The target is a protein containing a DUF934 domain. Its sequence is: MNNLIRLRDGVAEVCRDDPWQLLRELPDALPPGPLLLPLAAWLERRGEAGAAAPWLAPDDEVEALLPHFAELPLIAVDFPSFRDGRGYSLAYLLRVRLGWSGELRAVGDVLRDQLSHMRQCGFDAFAVREDKNVEDALKGLAGLSVLYGRSAIEPRPLFRRR

The binding site is a mostly helical surface where aromatic and aliphatic side chains lie among polar and charged ones. The starting binder is an 81-residue minibinder that meets this surface with helices 1 and 3: GEPPEEDLTEEELEEHRAEARRLFNEHMVRFDAIVAETDLAEQTRMGNALLADVEELRGRPHLQFFADMFQHFVRYVLRRQ

Backbone model:
């Protein structure tokens, strides 16, 4: 997927080589993958292609995935609009009630101003809407300035420069 | 449609973001307490109180997602009695 940000050890990074393809409507023959499929399609058709993972619509029931946690490479949650708050609830339930420990990815109408709230609810991957600058969106996670500090390492810390 | 945010200055937009962050942090503490509560009658009371508070926020566009989130969550938790 394009415009993907991932948290690794609490640090936000742009991922430029993500292989996942999001499918909202399914063709008769699935492309080779790896694919993000709607929940119902993942439950029924996941064996028809290579690697596959589900995306949850806001009305989907999170417990449907619980029997499958050991086989899931990731769970994605769709945001049909940046104003729709139901996906935050799904993420929190997955993490806190069901104990999902793998990648939890926000997809759809994902913008800079929502990223910190999404992180707080348990998301650790963010497919920012493709018409937005992903480097600008990183600022919503406050991780860009930390990454810059590491990249521009002084040989001596500031408190030692006397 | 996609109604725009009001034509706000950068300073006004930052004030909205800061307000949303404060309210989110405050209500997430209550949310965690509801999840942790084991007494069903008390959990129900806490959930209904949170719903009443977040419903007042629904009329504010930058907080609409907030009301949706907490409404969905509390209804989910309370239906599992």
């Amino acid at each position: 997927m394009n415009n993907l940000i991932r948290l690794r050890d609490g640090v936000a990074e742009v991922c430029r080589d993500d292989p996942w393809q999001l499918l909202r409507e399914l063709p008769d023959a699935l492309p080779p993958g790896p694919l993000l499929l709607p929940l119902a399609a993942w439950l029924e058709r996941r064996g028809e292609a290579g690697a596959a993972a589900p995306w949850l619509a806001p009305d989907d029931e999170v417990e449907a995935l619980l029997p499958h946690f050991a086989e899931l490479p990731l769970i994605a949650v769709d945001f049909p609009s940046f104003r729709d708050g139901r996906g935050y609830s799904l993420a929190y339930l997955l993490r806190v009630r069901l104990g999902w420990s793998g990648e939890l990815r926000a997809v759809g109408d994902v913008l800079r101003d929502q990223l910190s709230h999404m992180r707080q609810c348990g998301f650790d991957a963010f497919a920012v809407r493709e018409d937005k600058n992903v480097e600008d969106a990183l600022k919503g996670l406050a991780g860009l300035s930390v990454l810059y500090g590491r990249s521009a390492i002084e040989p001596r810390p500031l408190f030692r420069r006397r | 449609g996609e109604p725009p945010e009001e034509d706000l200055t950068e300073e006004e937009l930052e004030e909205h973001r800061a307000e949303a962050r404060r309210l989110f942090n405050e209500h997430m503490v209550r949310f965690d307490a509801i999840v942790a509560e084991t007494d069903l009658a008390e959990q129900t009371r806490m959930g209904n109180a949170l719903l009443a508070d977040v419903e007042e926020l629904r009329g504010r566009p930058h907080l609409q997602f907030f009301a949706d989130m907490f409404q969905h969550f509390v209804r989910y938790v309370l239906r599992r009695q």

All structures and binding effects here are computed, not measured, and may be mistaken. Each mutant is made from, and compared with, the parent, meaning the best binder so far. Residues belong to the binder unless assigned to the target.

## His16→Arg

His16, in helix 1, has no stable contact with the target. With His16→Arg in place, the binder is predicted to match the parent. Arginine finds no partner either, which probably explains the tie.

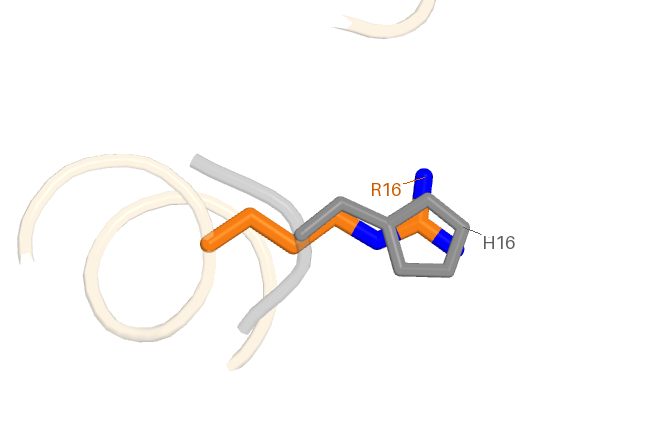
His16→Arg, with the old side chain gray and the new one orange; target residues, blue in close-ups, are too distant to appear here. Only one of the repeated predictions is pictured each time, with dashes for its possible hydrogen bonds; the text follows the consensus of the predictions, so the two can differ.

## Met28→Asp + His72→Val

Met28 in helix 1 rests on target Tyr92. His72 in helix 3 lies against target Arg86, Ser89 and Leu90, hydrogen-bonding to the serine. For the binder carrying both mutations, predicted association is strongly disfavored relative to the parent. The binder shifts, Asp28 pairs with target Arg150 and Arg160, and Val72 lacks the hydrogen bond. Losing the nonpolar cover on target Tyr92 may contribute, though the two effects cannot be separated.

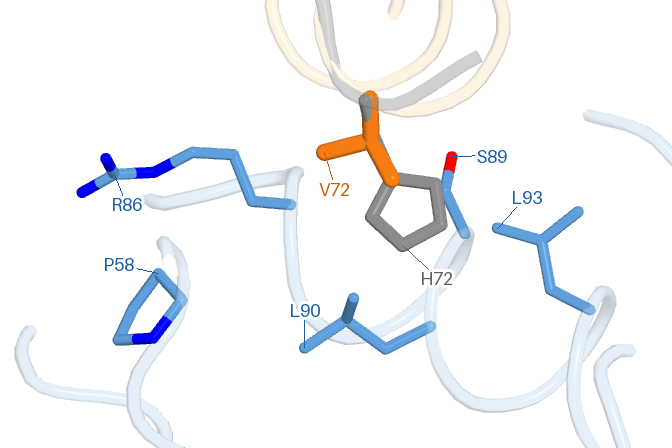
His72→Val near target Arg86, Ser89 and Leu90, with the parent overlaid on the new pose.

## Gln64→Trp + Met69→Arg

In helix 3, Gln64 only grazes target Arg83, while Met69 nestles against target Gly85, Tyr88 and Ser89. Introduced together, these mutations severely compromise predicted affinity. The pose changes, leaving Trp64 without a steady partner and Arg69 bonded to the backbone of target Arg83. A charge probably suits the methionine's niche poorly.

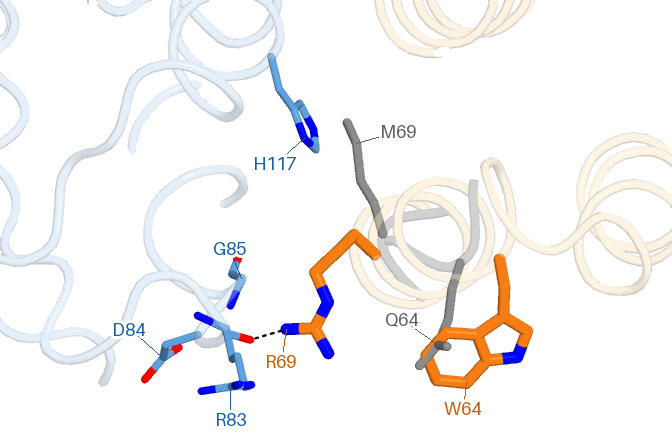
Gln64→Trp + Met69→Arg near target Arg83, Gly85 and His117, with the parent overlaid on the new pose.

## Glu5→Gln

Glu5 sits in a loop and has no lasting target contact. With Glu5→Gln in place, modelled binding matches the parent's. Gln5 is equally unengaged. Phe31 and Asp32 lose touch with target Tyr92, at no apparent cost.

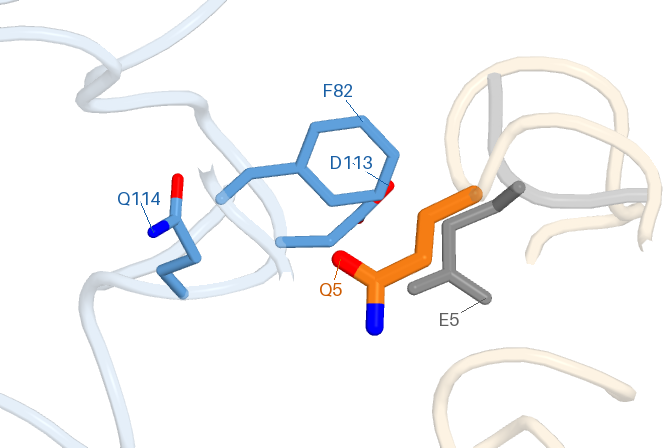
Glu5→Gln near target Phe82, Asp113 and Gln114, with the parent overlaid on the new pose.

## Phe65→Trp

Phe65, in helix 3, leans on target Arg83, Tyr88 and His117. For the binder carrying Phe65→Trp, computed association is on par with the parent. Tryptophan still meets both rings and makes a backbone hydrogen bond with target Arg83, so the extra bulk seems accommodated but unrewarded.

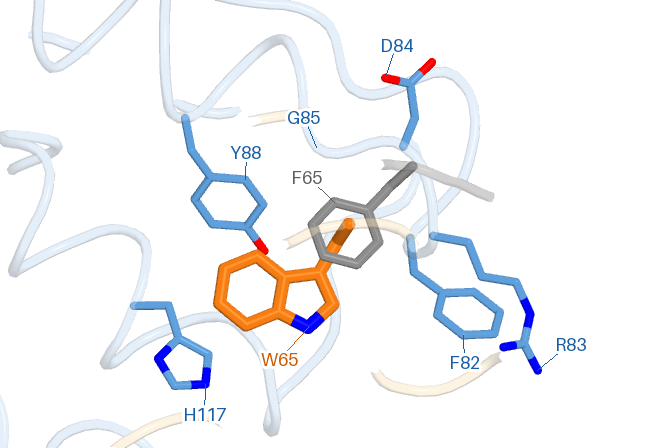
Phe65→Trp among target Arg83, Tyr88 and His117.

## Phe73→Thr

Phe73, in helix 3, touches target Tyr92 and Leu93, and its backbone bonds to target Ser89. Introduced into the binder, Phe73→Thr improves predicted affinity, and this mutant becomes the parent. Threonine keeps those contacts and adds a side-chain hydrogen bond to the serine. A small residue offering both a hydroxyl and a methyl group plausibly suits this boundary between polar and nonpolar surface.

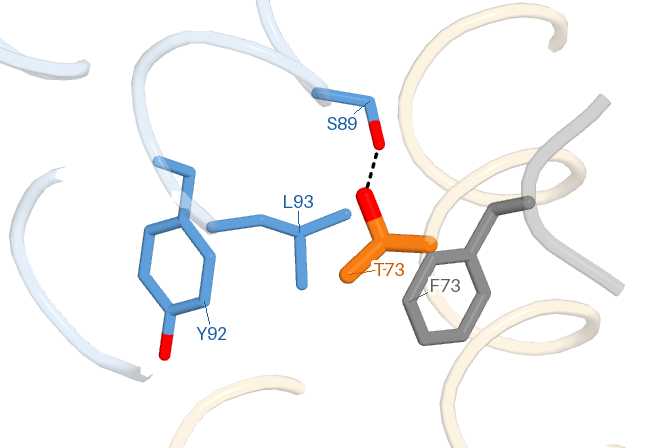
Phe73→Thr beside target Ser89, Tyr92 and Leu93.

## Asp68→Glu + His72→Pro

Asp68, in helix 3, bonds to the backbone of target Gly85, close to the like-charged target Asp84. His72 contacts target Arg86 and Ser89. With both mutations in place, the binder is predicted to fall far short of the parent. Glu68 keeps the aspartate's contacts, but Pro72 loses the bond to the serine and the binder moves. Proline, lacking a backbone NH, probably distorts helix 3.

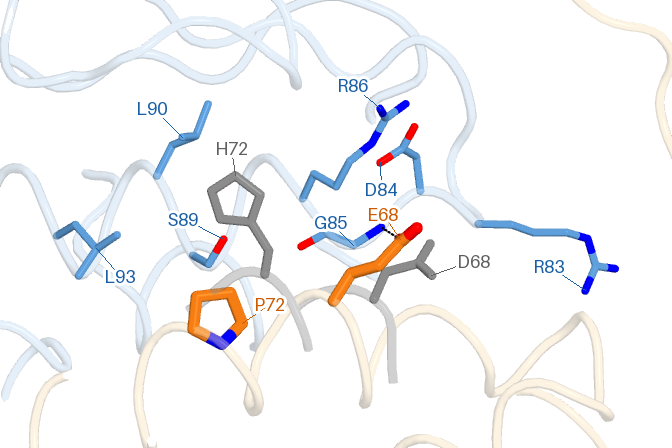
Asp68→Glu + His72→Pro facing target Asp84, Gly85, Arg86 and Ser89.

## Phe31→Leu + Arg80→His

Phe31 in helix 1 lies on target Tyr92, and Arg80, at the end of helix 3, forms a salt bridge with target Glu63. For the double mutant, predicted association is strongly favored over the parent, and both mutations are carried forward. Leu31 stays on the tyrosine, while His80 hydrogen-bonds to the glutamate and, through its backbone, to target Arg97. The more compact side chains may fit better, but neither can take the credit alone.

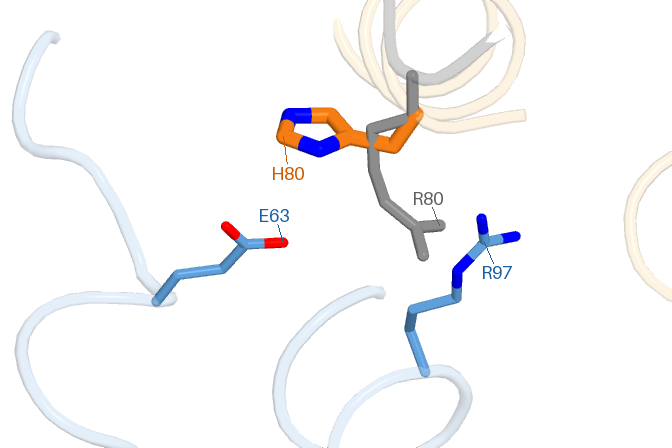
Arg80→His beside target Glu63 and Arg97.

## Phe65→Ala + Met69→Glu

Phe65 touches target Arg83, Tyr88 and His117, and Met69 now sits among target Tyr88, Ser89, Tyr92 and Cys121. Together, the mutations give a greatly reduced predicted affinity. Ala65 reaches only the arginine. Glu69 bonds to target His117 but, of its former partners, keeps only target Tyr88. The likely cost is lost packing combined with a charge in a largely nonpolar spot.

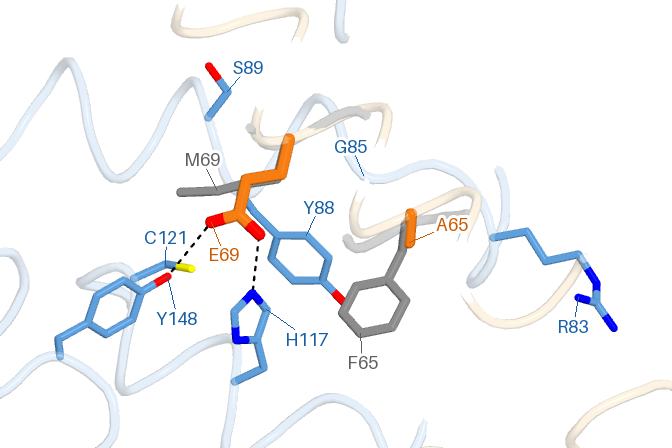
Phe65→Ala + Met69→Glu among target Arg83, Tyr88, His117 and Cys121.

## Arg21→His

Arg21, in helix 1, rests against target His117. With Arg21→His in place, the binder is expected to bind about as well as the parent. The shorter histidine merely brushes target Ser116 and His117, suggesting that the original contact matters little.

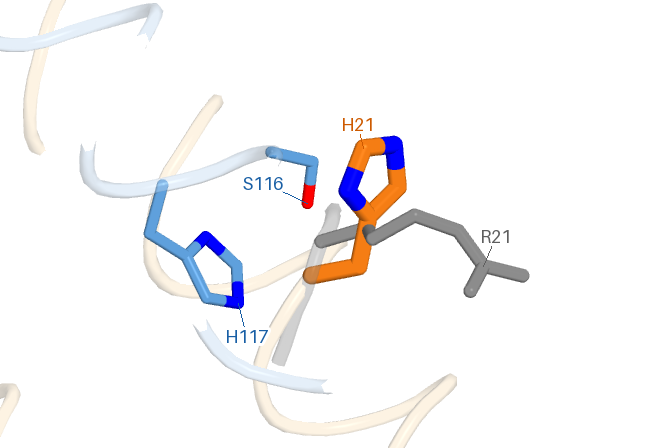
Arg21→His near target Ser116 and His117.

## Asp32→Tyr

Asp32, in helix 1, hydrogen-bonds to target Tyr92. For the binder carrying Asp32→Tyr, modelled association is level with the parent. Tyr32 makes no persistent contact, so that bond appears dispensable.

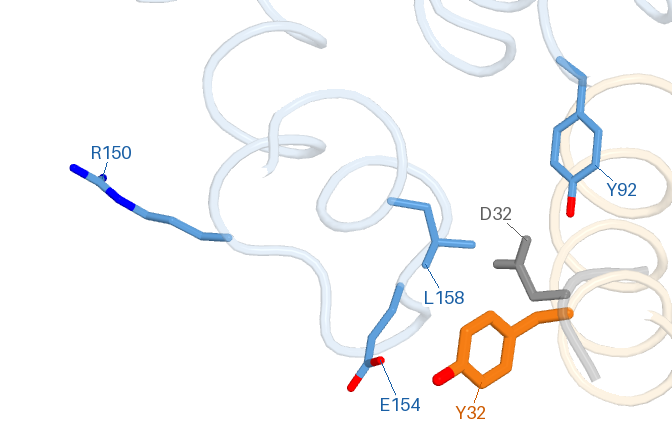
Asp32→Tyr near target Tyr92, Arg150 and Glu154.

## Phe24→Asp

Phe24, in helix 1, covers target His117, Gln120 and Cys121. Introduced into the binder, Phe24→Asp compromises predicted affinity. Aspartate touches and hydrogen-bonds to the histidine but leaves the other two, and Arg17 and Arg21 also lose packing. A short, charged group apparently cannot replace the ring's broad surface.

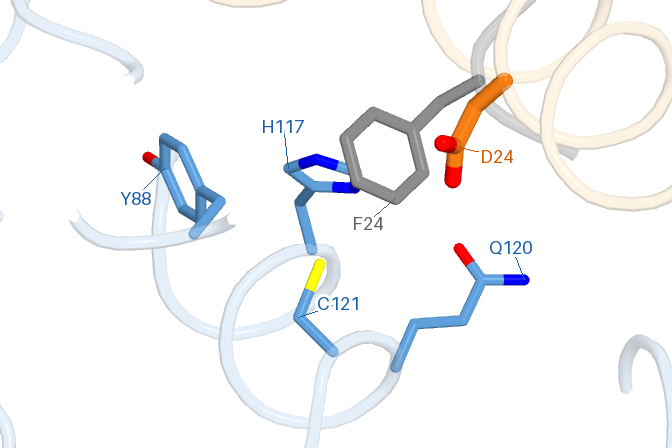
Phe24→Asp facing target His117, Gln120 and Cys121.

## Pro61→Tyr + His80→Lys

In helix 3, the Pro61 backbone bonds to target Arg83, and His80 bonds to target Glu63 and Arg97. With both mutations in place, the binder is predicted to underperform the parent. Tyr61 has no stable partner, and Lys80 forms a salt bridge with the glutamate but loses target Arg97. Either missing backbone bond could contribute.

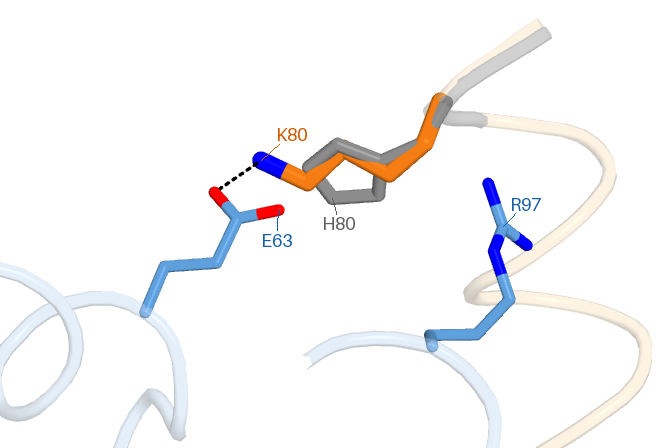
His80→Lys beside target Glu63 and Arg97.

## Met69→Phe

Met69 lies among target Tyr88, Ser89, Tyr92 and Cys121. For the binder carrying Met69→Phe, computed association is on par with the parent. The ring meets the same residues, suggesting that hydrophobic bulk matters more here than exact shape.

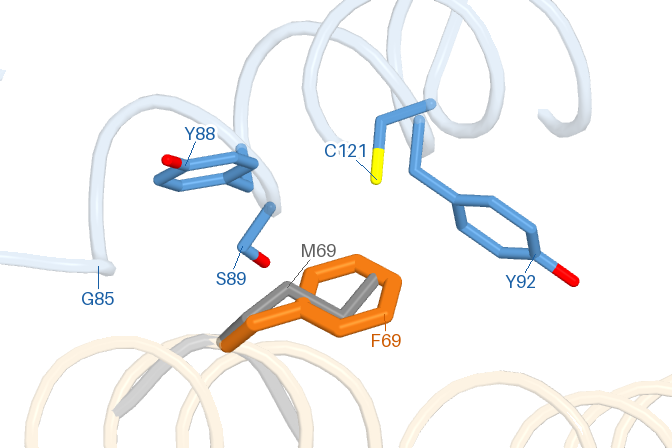
Met69→Phe among target Tyr88, Ser89, Tyr92 and Cys121.

## Arg17→Asn

Arg17, in helix 1, forms a salt bridge with target Asp113. Introduced into the binder, Arg17→Asn conserves predicted affinity. Asparagine hydrogen-bonds to the same aspartate, so a neutral polar partner seems sufficient.

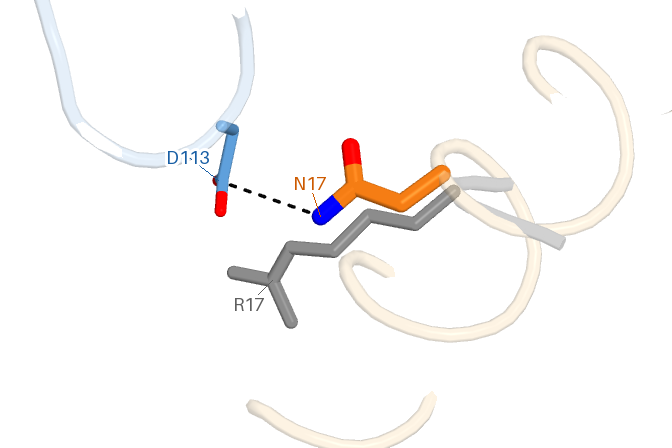
Arg17→Asn beside target Asp113.

## Met69→Glu + Tyr76→Leu

Met69 occupies its niche by target Tyr88 and Tyr92. Further along helix 3, Tyr76 spans target Val62, Glu63, Leu93 and Arg97, hydrogen-bonding to the glutamate. With both mutations in place, the binder is predicted to bind far more weakly than the parent. It cannot be placed reliably on the target, so its contacts are unknown. Burying a carboxylate and removing the tyrosine's ring and hydroxyl are both plausible penalties.

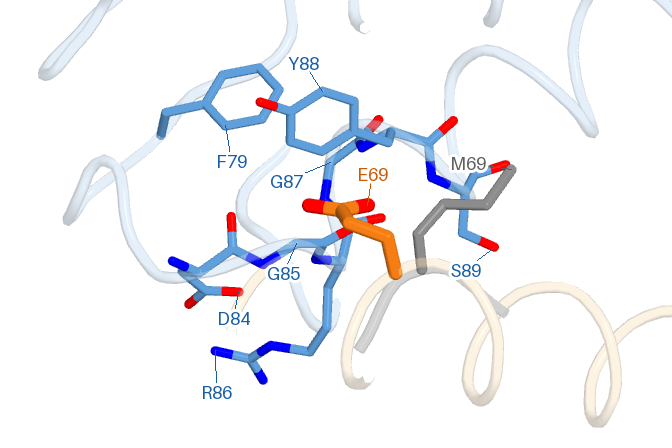
Met69→Glu near target Gly85, Tyr88 and Ser89, with the mutant overlaid on the parent's pose.

## Val35→Leu + Phe65→Thr

Val35 in helix 1 touches target Tyr92, and Phe65 contacts target Arg83, Tyr88 and His117. For the binder carrying both mutations, predicted association is comparable to the parent's. Leu35 extends to target Val96 and Arg97. Thr65 gives up target His117, which Phe66 now touches. These gains may offset the missing ring, or the ring may simply not be essential.

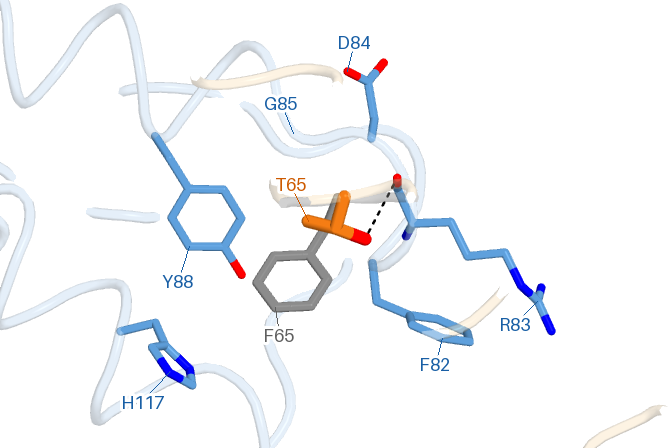
Phe65→Thr among target Arg83, Tyr88 and His117.

## Met69→Phe + His72→Asp

Met69 contacts target Tyr88, Ser89, Tyr92 and Cys121, while His72 touches target Arg86 and bonds to the serine. Introduced together, the mutations leave predicted affinity about the same. Phe69 retains the methionine's partners, but Asp72 only skims the histidine's. The histidine's hydrogen bond therefore seems optional, at least alongside Phe69.

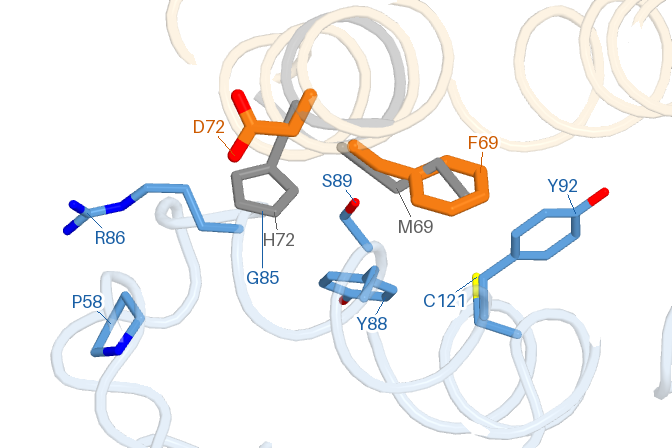
Met69→Phe + His72→Asp facing target Arg86, Tyr88, Ser89 and Tyr92.

## The best design and what the target favors

The best design carries Phe31→Leu + Phe73→Thr + Arg80→His. It has a confidently modelled interface and is predicted to bind far better than the start. Its sequence is: GEPPEEDLTEEELEEHRAEARRLFNEHMVRLDAIVAETDLAEQTRMGNALLADVEELRGRPHLQFFADMFQHTVRYVLRHQ

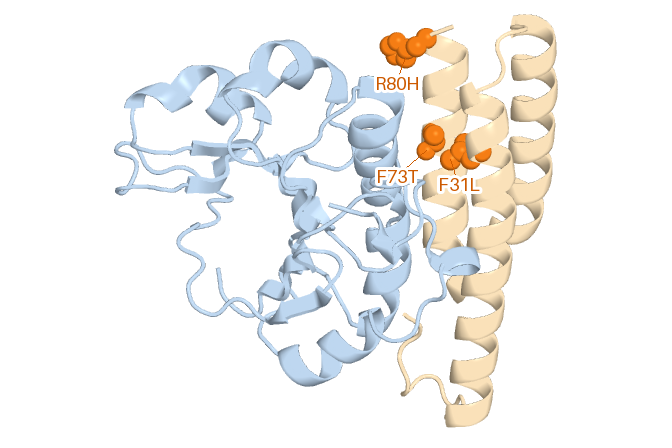
The final complex, with the target pale blue, the binder pale orange and side chains that differ from the start as orange spheres.

The predictions favor a hydrophobic center shared between helices 1 and 3, with phenylalanine at binder position 24 over target His117, Gln120 and Cys121, and methionine or phenylalanine at 69 against target Tyr88 and Tyr92. Position 73 does better with threonine, which can hydrogen-bond to target Ser89, than with phenylalanine. Leu31 and His80 are favored as a pair. Met28 and Tyr76 look worth keeping, although each is changed only in a double mutant.

There is more latitude at binder positions 5, 16, 17, 21 and 32. Position 65 accepts tryptophan, or threonine alongside Leu35, and position 72 accepts aspartate alongside Phe69. The predictions argue against aspartate at 24 and, on the evidence of double mutants, against a charge at 69, aspartate at 28, proline at 72 and the combination of Tyr61 with Lys80. New salt bridges or hydrogen bonds do not appear to repay the loss of central packing.